User: How does an antibody grip a surface where acidic and basic side chains lie among greasy ones? That is the problem at this site on a DUF3024 domain-containing protein from Pseudonocardiaceae.

The target sequence is: MSPVPEFALRQVERWCAQKVPERMRDEIRVECKRRGRSLTIVERRAPSPLLGSDWTEQKVAQLRLGEDDVWSVMWADRNGRWRSYPEAPRAAQPVPLLEEIDSNPHGVFWG

The starting Fv, with heavy chain (HC) and light chain (LC), is: VH: QVQLQESGPGLVAPSQSLSITCTVSGFSLTSYDVNWVRQPPGKGLEWLGMIRKDGSTAYNSALKSRLSISKDNSKSQVFLKMNSLHTDDTARYYCARFSPLDPNYWGQGTTVTVSS VL: DIVLTQSPASLSASVGETVTITCRASGNVNRFMAWYQQKQGKSPQLLVYYFNKLADGVPSRFSGSGSGTQYSLKINSLQPDDFGSYYCQHFYDDPLTFGGGTKLEIK

This is the structural model for those sequences.
């Protein structure tokens, strides 16, 4: 099974880096984790007395590249399980799905 | 218990300077930024500026030439000074601990009236 | 500077109704948004922080939502204590501006 295209990975990584202003990176980060043909977007919060001694990790969204090389987006339910998001059509590139995650019209992304 | 309390002059003449002290408790000024906000009677909230935990400041650009914010970490006090007062500066002045990711805390505010 | 445009500027509603107040930012504030309630003569009271987190003691009939440039505060089943003014504020970049406010009045 071929990995995700390098251009798509870098596109998502750049998008993640733009979610947090530089001054906030010591408190919050948005990161992309690749596993096979999936790109998982997470939000991480820095250690604090309220949050514990390690950076936290919360699922934001997952982009999946199908066998037909078309992308879909998944959201995480309150049990942490990935669920399909049919409100966004599958796309040849990540950008339309990233725009959907940004606008968050149904409130299922970003925890 | 996080608390902020403002103490100011009440009445000030035009062209004079305003000085307000914010006394904080329940947190250290070396760990959190403190912000100033005002609200003229019957009007909305206006951010004035802040002093960050590292001592750097930022100001509302429309008021920057007249504002100065400083602090004394050891006394848990933050100071707002505003020069060249106009009657339009009549407002309730608040200090607040704003956090983009966590709950915010406000003082009760102090009313400053600029009048002859 | 990022400008927050609240709408409506005022609104009348009855007890038991559901209302939604919106806050549109002139630039992406990336969920660094809070909502306040202010009763006449009192300081602002935090309702929602980091776009959708309820402050301690705030009833669950309040909810915040949004992302990017569009944010909303929803109040289900209005109670008499809910009438007053509401403000949004962003924390993305200096200055940390407020919306112009929404006055919620009893019909």

Reply: It has to cover nonpolar surface while giving any buried charge a partner. All structures and outcomes here come from computation, not measurement. Numbering is sequential along each chain, rather than by an antibody scheme. Each trial is compared with the parent sequence, the best design up to that point.

User: Would R to V at LC position 31 be a step backward?

Reply: Yes, predicted binding worsens sharply. In the parent sequence, this CDR-L1 arginine lies against target W110. With valine, no reliable pose emerges. A short, branched side chain may lack the reach and charge that suit this spot.

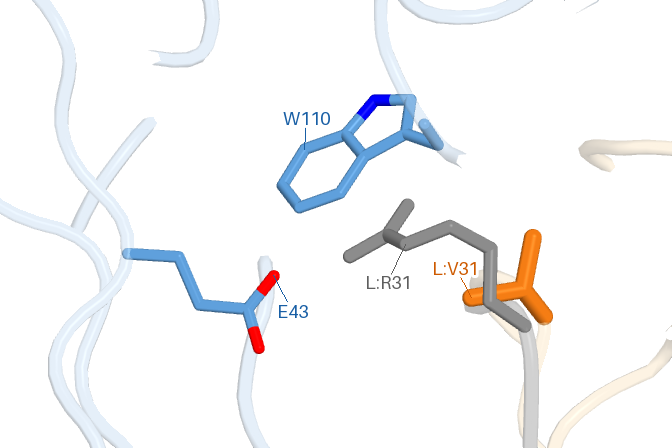
LC R to V at position 31 beside target E43 and W110, with the old side chain gray, the new one orange and target residues blue. Here and below, any dashes link polar atoms that lie close in one sampled model; the description keeps to bonds found in a majority of the models.

User: Do N to F at LC position 30 and R to G at LC position 31 hurt binding?

Reply: Yes, badly, in the prediction. The original residues rest on target K19 and W110 respectively. The variant cannot be placed with confidence, and this trial cannot divide the blame between the substitutions.

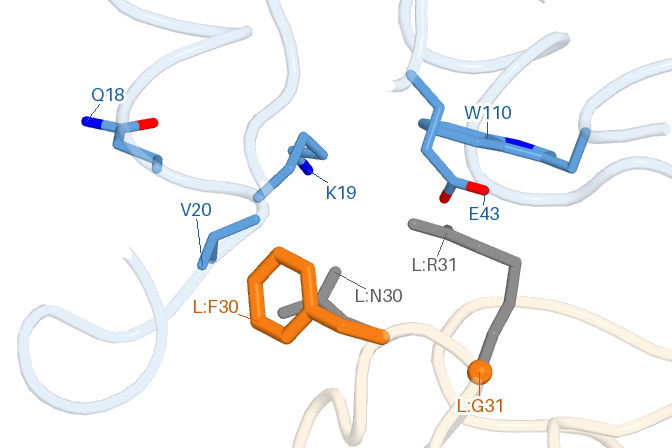
LC N to F at position 30 and R to G at position 31, overlaid on the parent pose, near target K19, E43 and W110.

User: With S to R at HC position 99, is binding tighter or looser?

Reply: Tighter, as modelled. The CDR-H3 serine makes no lasting target contact, whereas arginine forms a salt bridge with target E27. Its length and positive charge probably recruit an acid that serine cannot reach. LC N30 also gains a hydrogen bond to target K19. HC R99 joins the parent sequence.

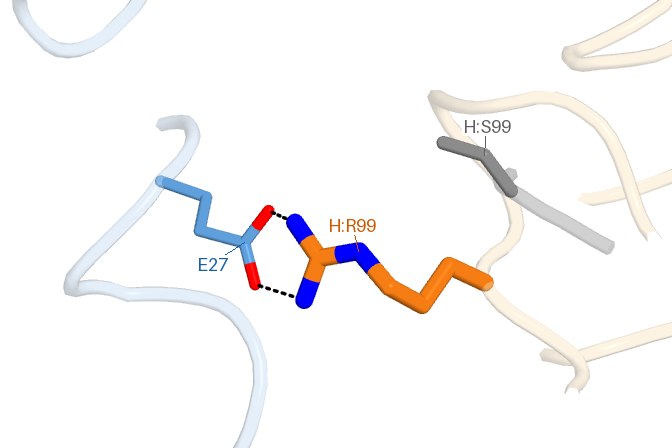
HC S to R at position 99, with target E27.

User: If LC position 91 goes from F to S and LC position 92 from Y to G, would binding suffer?

Reply: Yes, it is expected to. In CDR-L3, S91 keeps the backbone hydrogen bond to target R23. Y92, however, covers target P21 and hydrogen-bonds to R23 and the Q18 backbone, while glycine only grazes P21 and R23. Losing that ring is a plausible cause, though both positions change together.

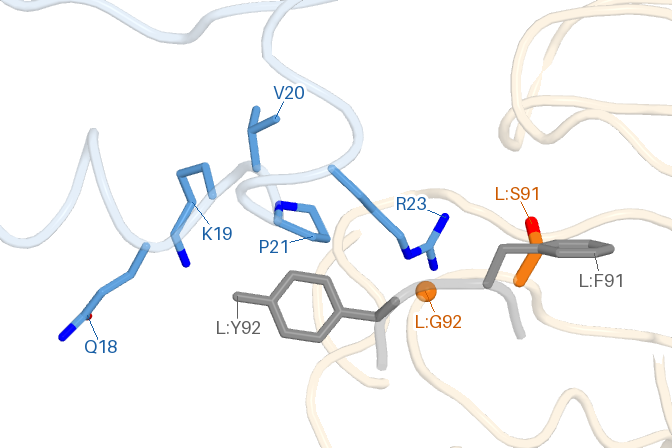
LC F to S at position 91 and Y to G at position 92, with target Q18, P21 and R23.

User: Weaker or stronger: P to K at HC position 100, with R to K at LC position 31?

Reply: Much weaker, by prediction. The proline sits against target M24 and the arginine against target W110, and the variant has no dependable pose. Lysine would lose proline's rigidity at one position and arginine's flat guanidinium group at the other. Either could matter.

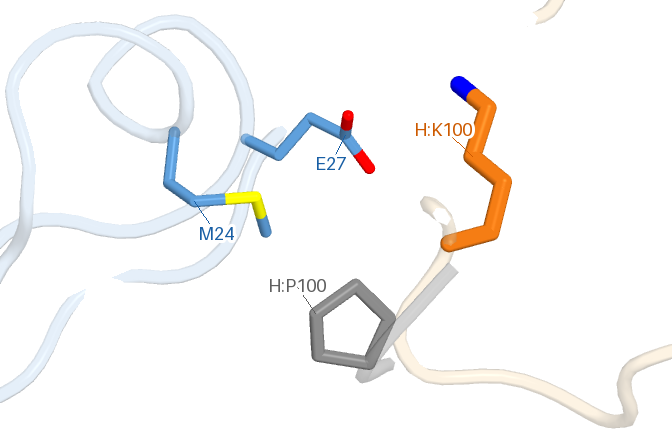
HC P to K at position 100, overlaid on the parent pose, with target M24 and E27.

User: Can F to G at LC position 32 out-bind the parent sequence?

Reply: No, it is predicted to fall far short. This CDR-L1 ring nestles against target P21, M24 and I28, and glycine scarcely reaches the first two. The pose shifts, and contacts with target Q18 and K19 weaken as their hydrogen bonds go. New salt bridges, from LC R31 to target D102 and LC D94 to target R23, do not compensate. The ring appears to be a hydrophobic anchor.

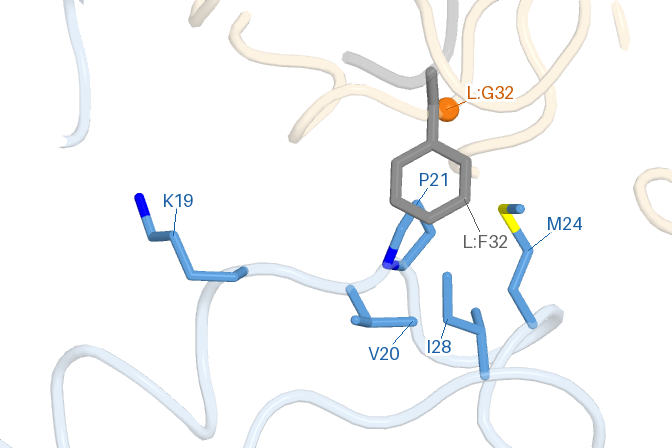
LC F to G at position 32, with target P21, M24 and I28.

User: Would R to N at HC position 99, with R to F at LC position 31, be a step backward?

Reply: Yes, a large one in the model. Asparagine gives up the salt bridge to target E27. Phenylalanine still meets target W110 and adds target D102 and N104, but neighbouring LC F32 loses target M24 and I28. The lost charge pair and the disturbed anchor may both contribute.

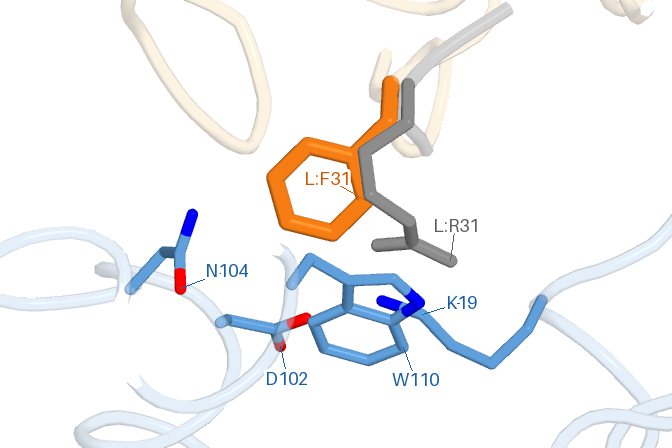
LC R to F at position 31, with target D102, N104 and W110.

User: Does R to G at LC position 31 hurt on its own?

Reply: Yes, predicted binding drops steeply. Glycine has no side chain to lay against target W110, and no credible pose results. This substitution therefore does heavy damage even without a change at LC position 30.

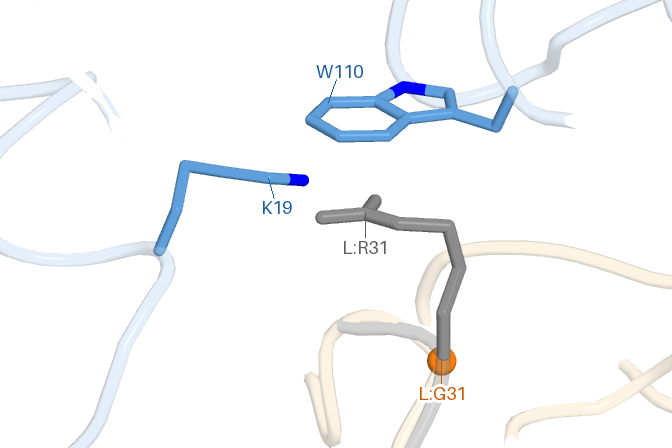
LC R to G at position 31, with target K19 and W110.

User: Is binding tighter or looser with R to K at LC position 31 and N to H at LC position 52?

Reply: Far looser, as computed. In the parent sequence, R31 contacts target W110, and N52 in CDR-L2 hydrogen-bonds to the backbone of target G111. The variant's placement is uncertain. Positive charge alone may not suffice at position 31, but lysine has appeared only alongside other substitutions.

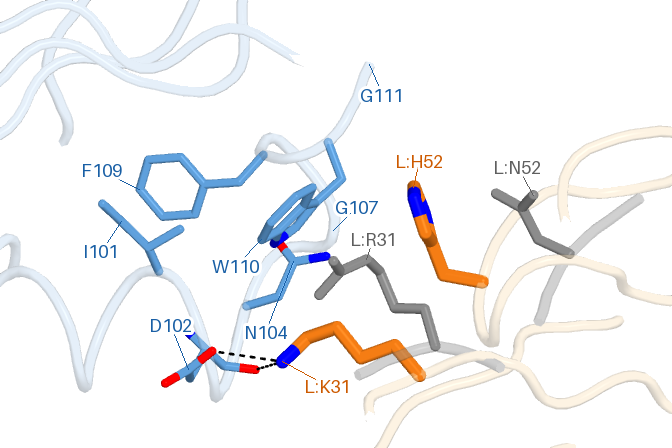
LC R to K at position 31 and N to H at position 52, with target W110 and G111.

User: If LC position 91 goes from F to Y and LC position 92 from Y to F, would binding suffer?

Reply: No, it is predicted to improve. Y91 retains the backbone hydrogen bond to target R23 and adds contact with target M24. F92 gives up hydrogen bonds to target Q18 and R23 but lies against V20 and P21. HC L101 meanwhile loses target M24 and I28. The exchanged rings may fit this nonpolar stretch better, though neither earns the credit alone. Both enter the parent sequence.

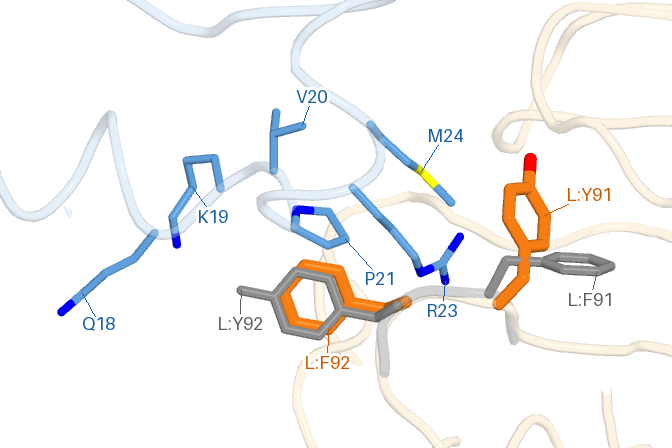
LC F to Y at position 91 and Y to F at position 92, with target V20, P21, R23 and M24.

User: Weaker or stronger: N to E at LC position 30?

Reply: Weaker, the model says. Asparagine's hydrogen bond to target K19 becomes a salt bridge, but the glutamate also sits near the acidic target D102, and LC F92 loses target V20. Repulsion may outweigh the new attraction, so a neutral amide seems better suited between these opposite charges.

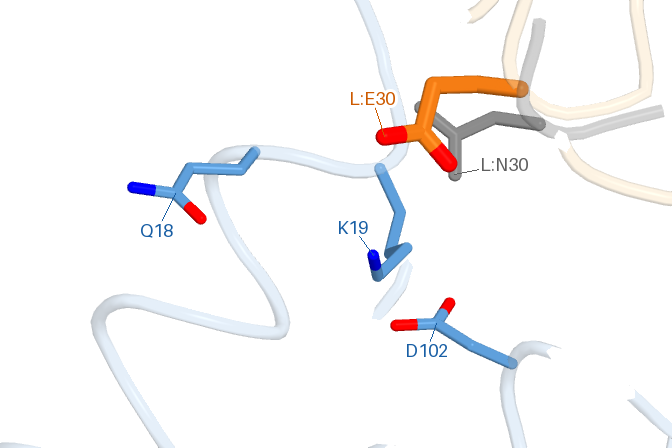
LC N to E at position 30, with target K19 and D102.

User: Can R to N at HC position 99, with D to W at LC position 94, out-bind the parent sequence?

Reply: No, its predicted binding falls short. Tryptophan settles against target R23, which aspartate only brushes, but asparagine loses hold of target E27. That fits the earlier benefit of the HC R99 salt bridge, while leaving tryptophan's own effect unknown.

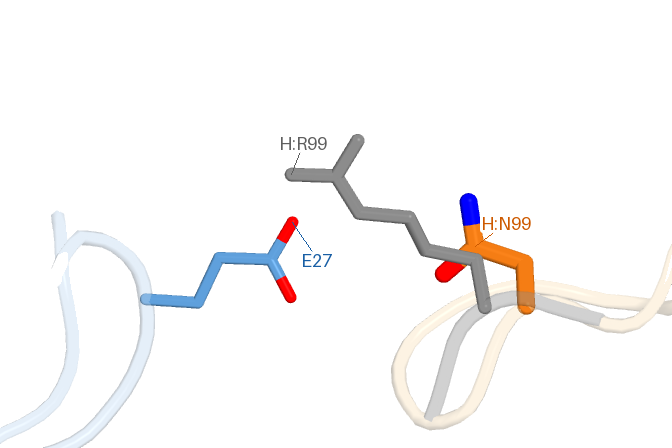
HC R to N at position 99, with target E27.

User: Would N to F at LC position 30, with R to L at LC position 31, be a step backward?

Reply: Yes, modelled binding is far worse. The binder moves: F30 leaves target K19 for I28, V30 and W110, while L31 leaves target W110 for R45. LC F32 loses target V20 and P21, and HC L101 loses target E27. The greasy pair finds new contacts, apparently at the cost of a better arrangement.

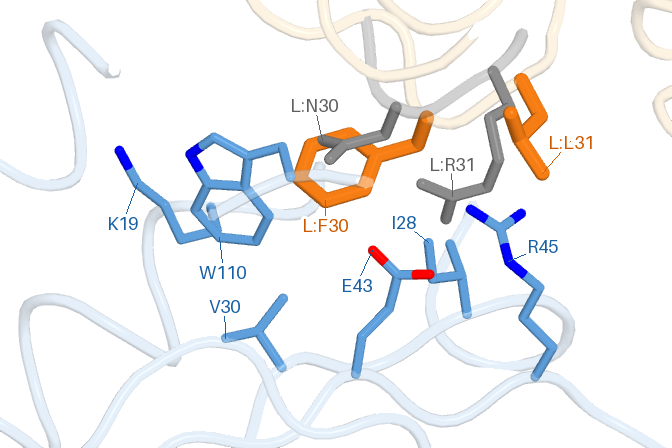
LC N to F at position 30 and R to L at position 31, with the parent overlaid on the new pose, near target K19, I28, R45 and W110.

User: Does F to L at LC position 92 hurt binding?

Reply: Yes, severely, in the prediction. Leucine keeps target P21 and gains a backbone hydrogen bond to target R23, but loses V20. LC N30 loses its hydrogen bond to target K19, while LC D93 gains a salt bridge to R23. These mixed changes do not explain so large a drop. A flat ring may simply cover the proline better.

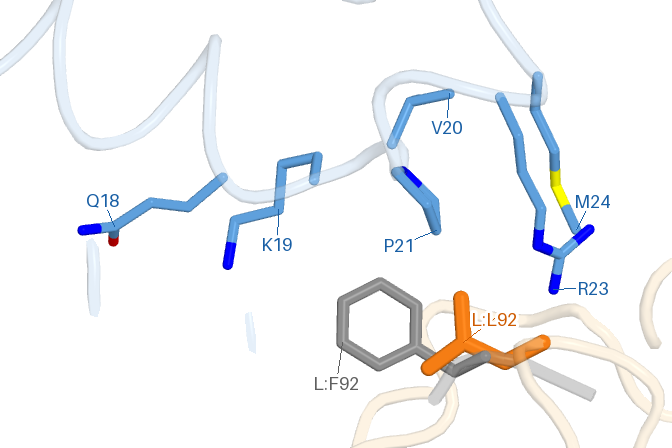
LC F to L at position 92, with target V20, P21 and R23.

User: Is binding tighter or looser with N to E at HC position 104 and K to N at LC position 53?

Reply: Tighter, by prediction. HC position 104 has no persistent target contact either way. In CDR-L2, K53 sits near the likewise positive target R45, whereas N53 hydrogen-bonds to it. LC N52 switches from target G111 to R45, LC F51 meets G111, and LC R31 gains a salt bridge to target E43, although LC F92 loses target V20. Relief of repulsion is a likely explanation, but an indirect effect of HC E104 remains possible. Both are kept.

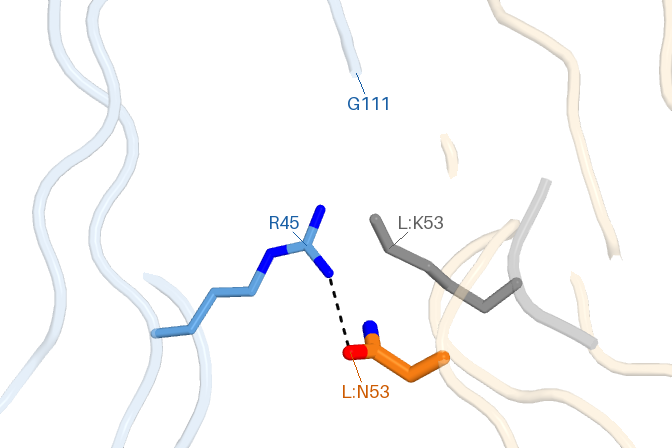
LC K to N at position 53, with target R45 and G111.

User: Which design is best overall?

Reply: This last one, carrying HC R99 and E104 with LC N53, Y91 and F92. Its modelled interface is confident, and it is predicted to bind far better than the start.

Its sequence is: VH: QVQLQESGPGLVAPSQSLSITCTVSGFSLTSYDVNWVRQPPGKGLEWLGMIRKDGSTAYNSALKSRLSISKDNSKSQVFLKMNSLHTDDTARYYCARFRPLDPEYWGQGTTVTVSS VL: DIVLTQSPASLSASVGETVTITCRASGNVNRFMAWYQQKQGKSPQLLVYYFNNLADGVPSRFSGSGSGTQYSLKINSLQPDDFGSYYCQHYFDDPLTFGGGTKLEIK

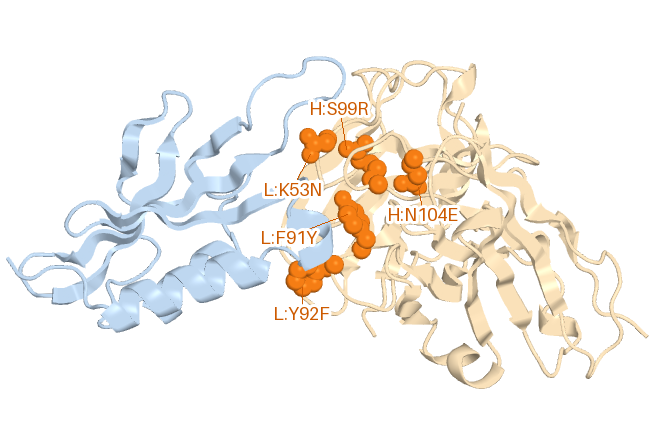
The final complex, with the target pale blue, the binder pale orange and side chains that differ from the start as orange spheres.

User: What does this target want from a binder?

Reply: The predictions favor aromatic rings over the nonpolar stretch formed by target V20, P21, M24 and I28, supplied by LC F32, Y91 and F92. They favor arginine at HC position 99 for target E27, and at LC position 31 for target W110 and E43. Neutral amides suit LC position 30, facing target K19, and LC positions 52 and 53, facing target R45. HC P100 and L101 and LC Y50 and S67 also line the interface, though none is varied alone.

The predictions argue against replacing LC R31, removing the rings at LC positions 32 and 92, or placing an acid near target D102, and probably against a base near target R45. A new salt bridge seems most useful where no like charge lies nearby and the aromatic contacts stay intact.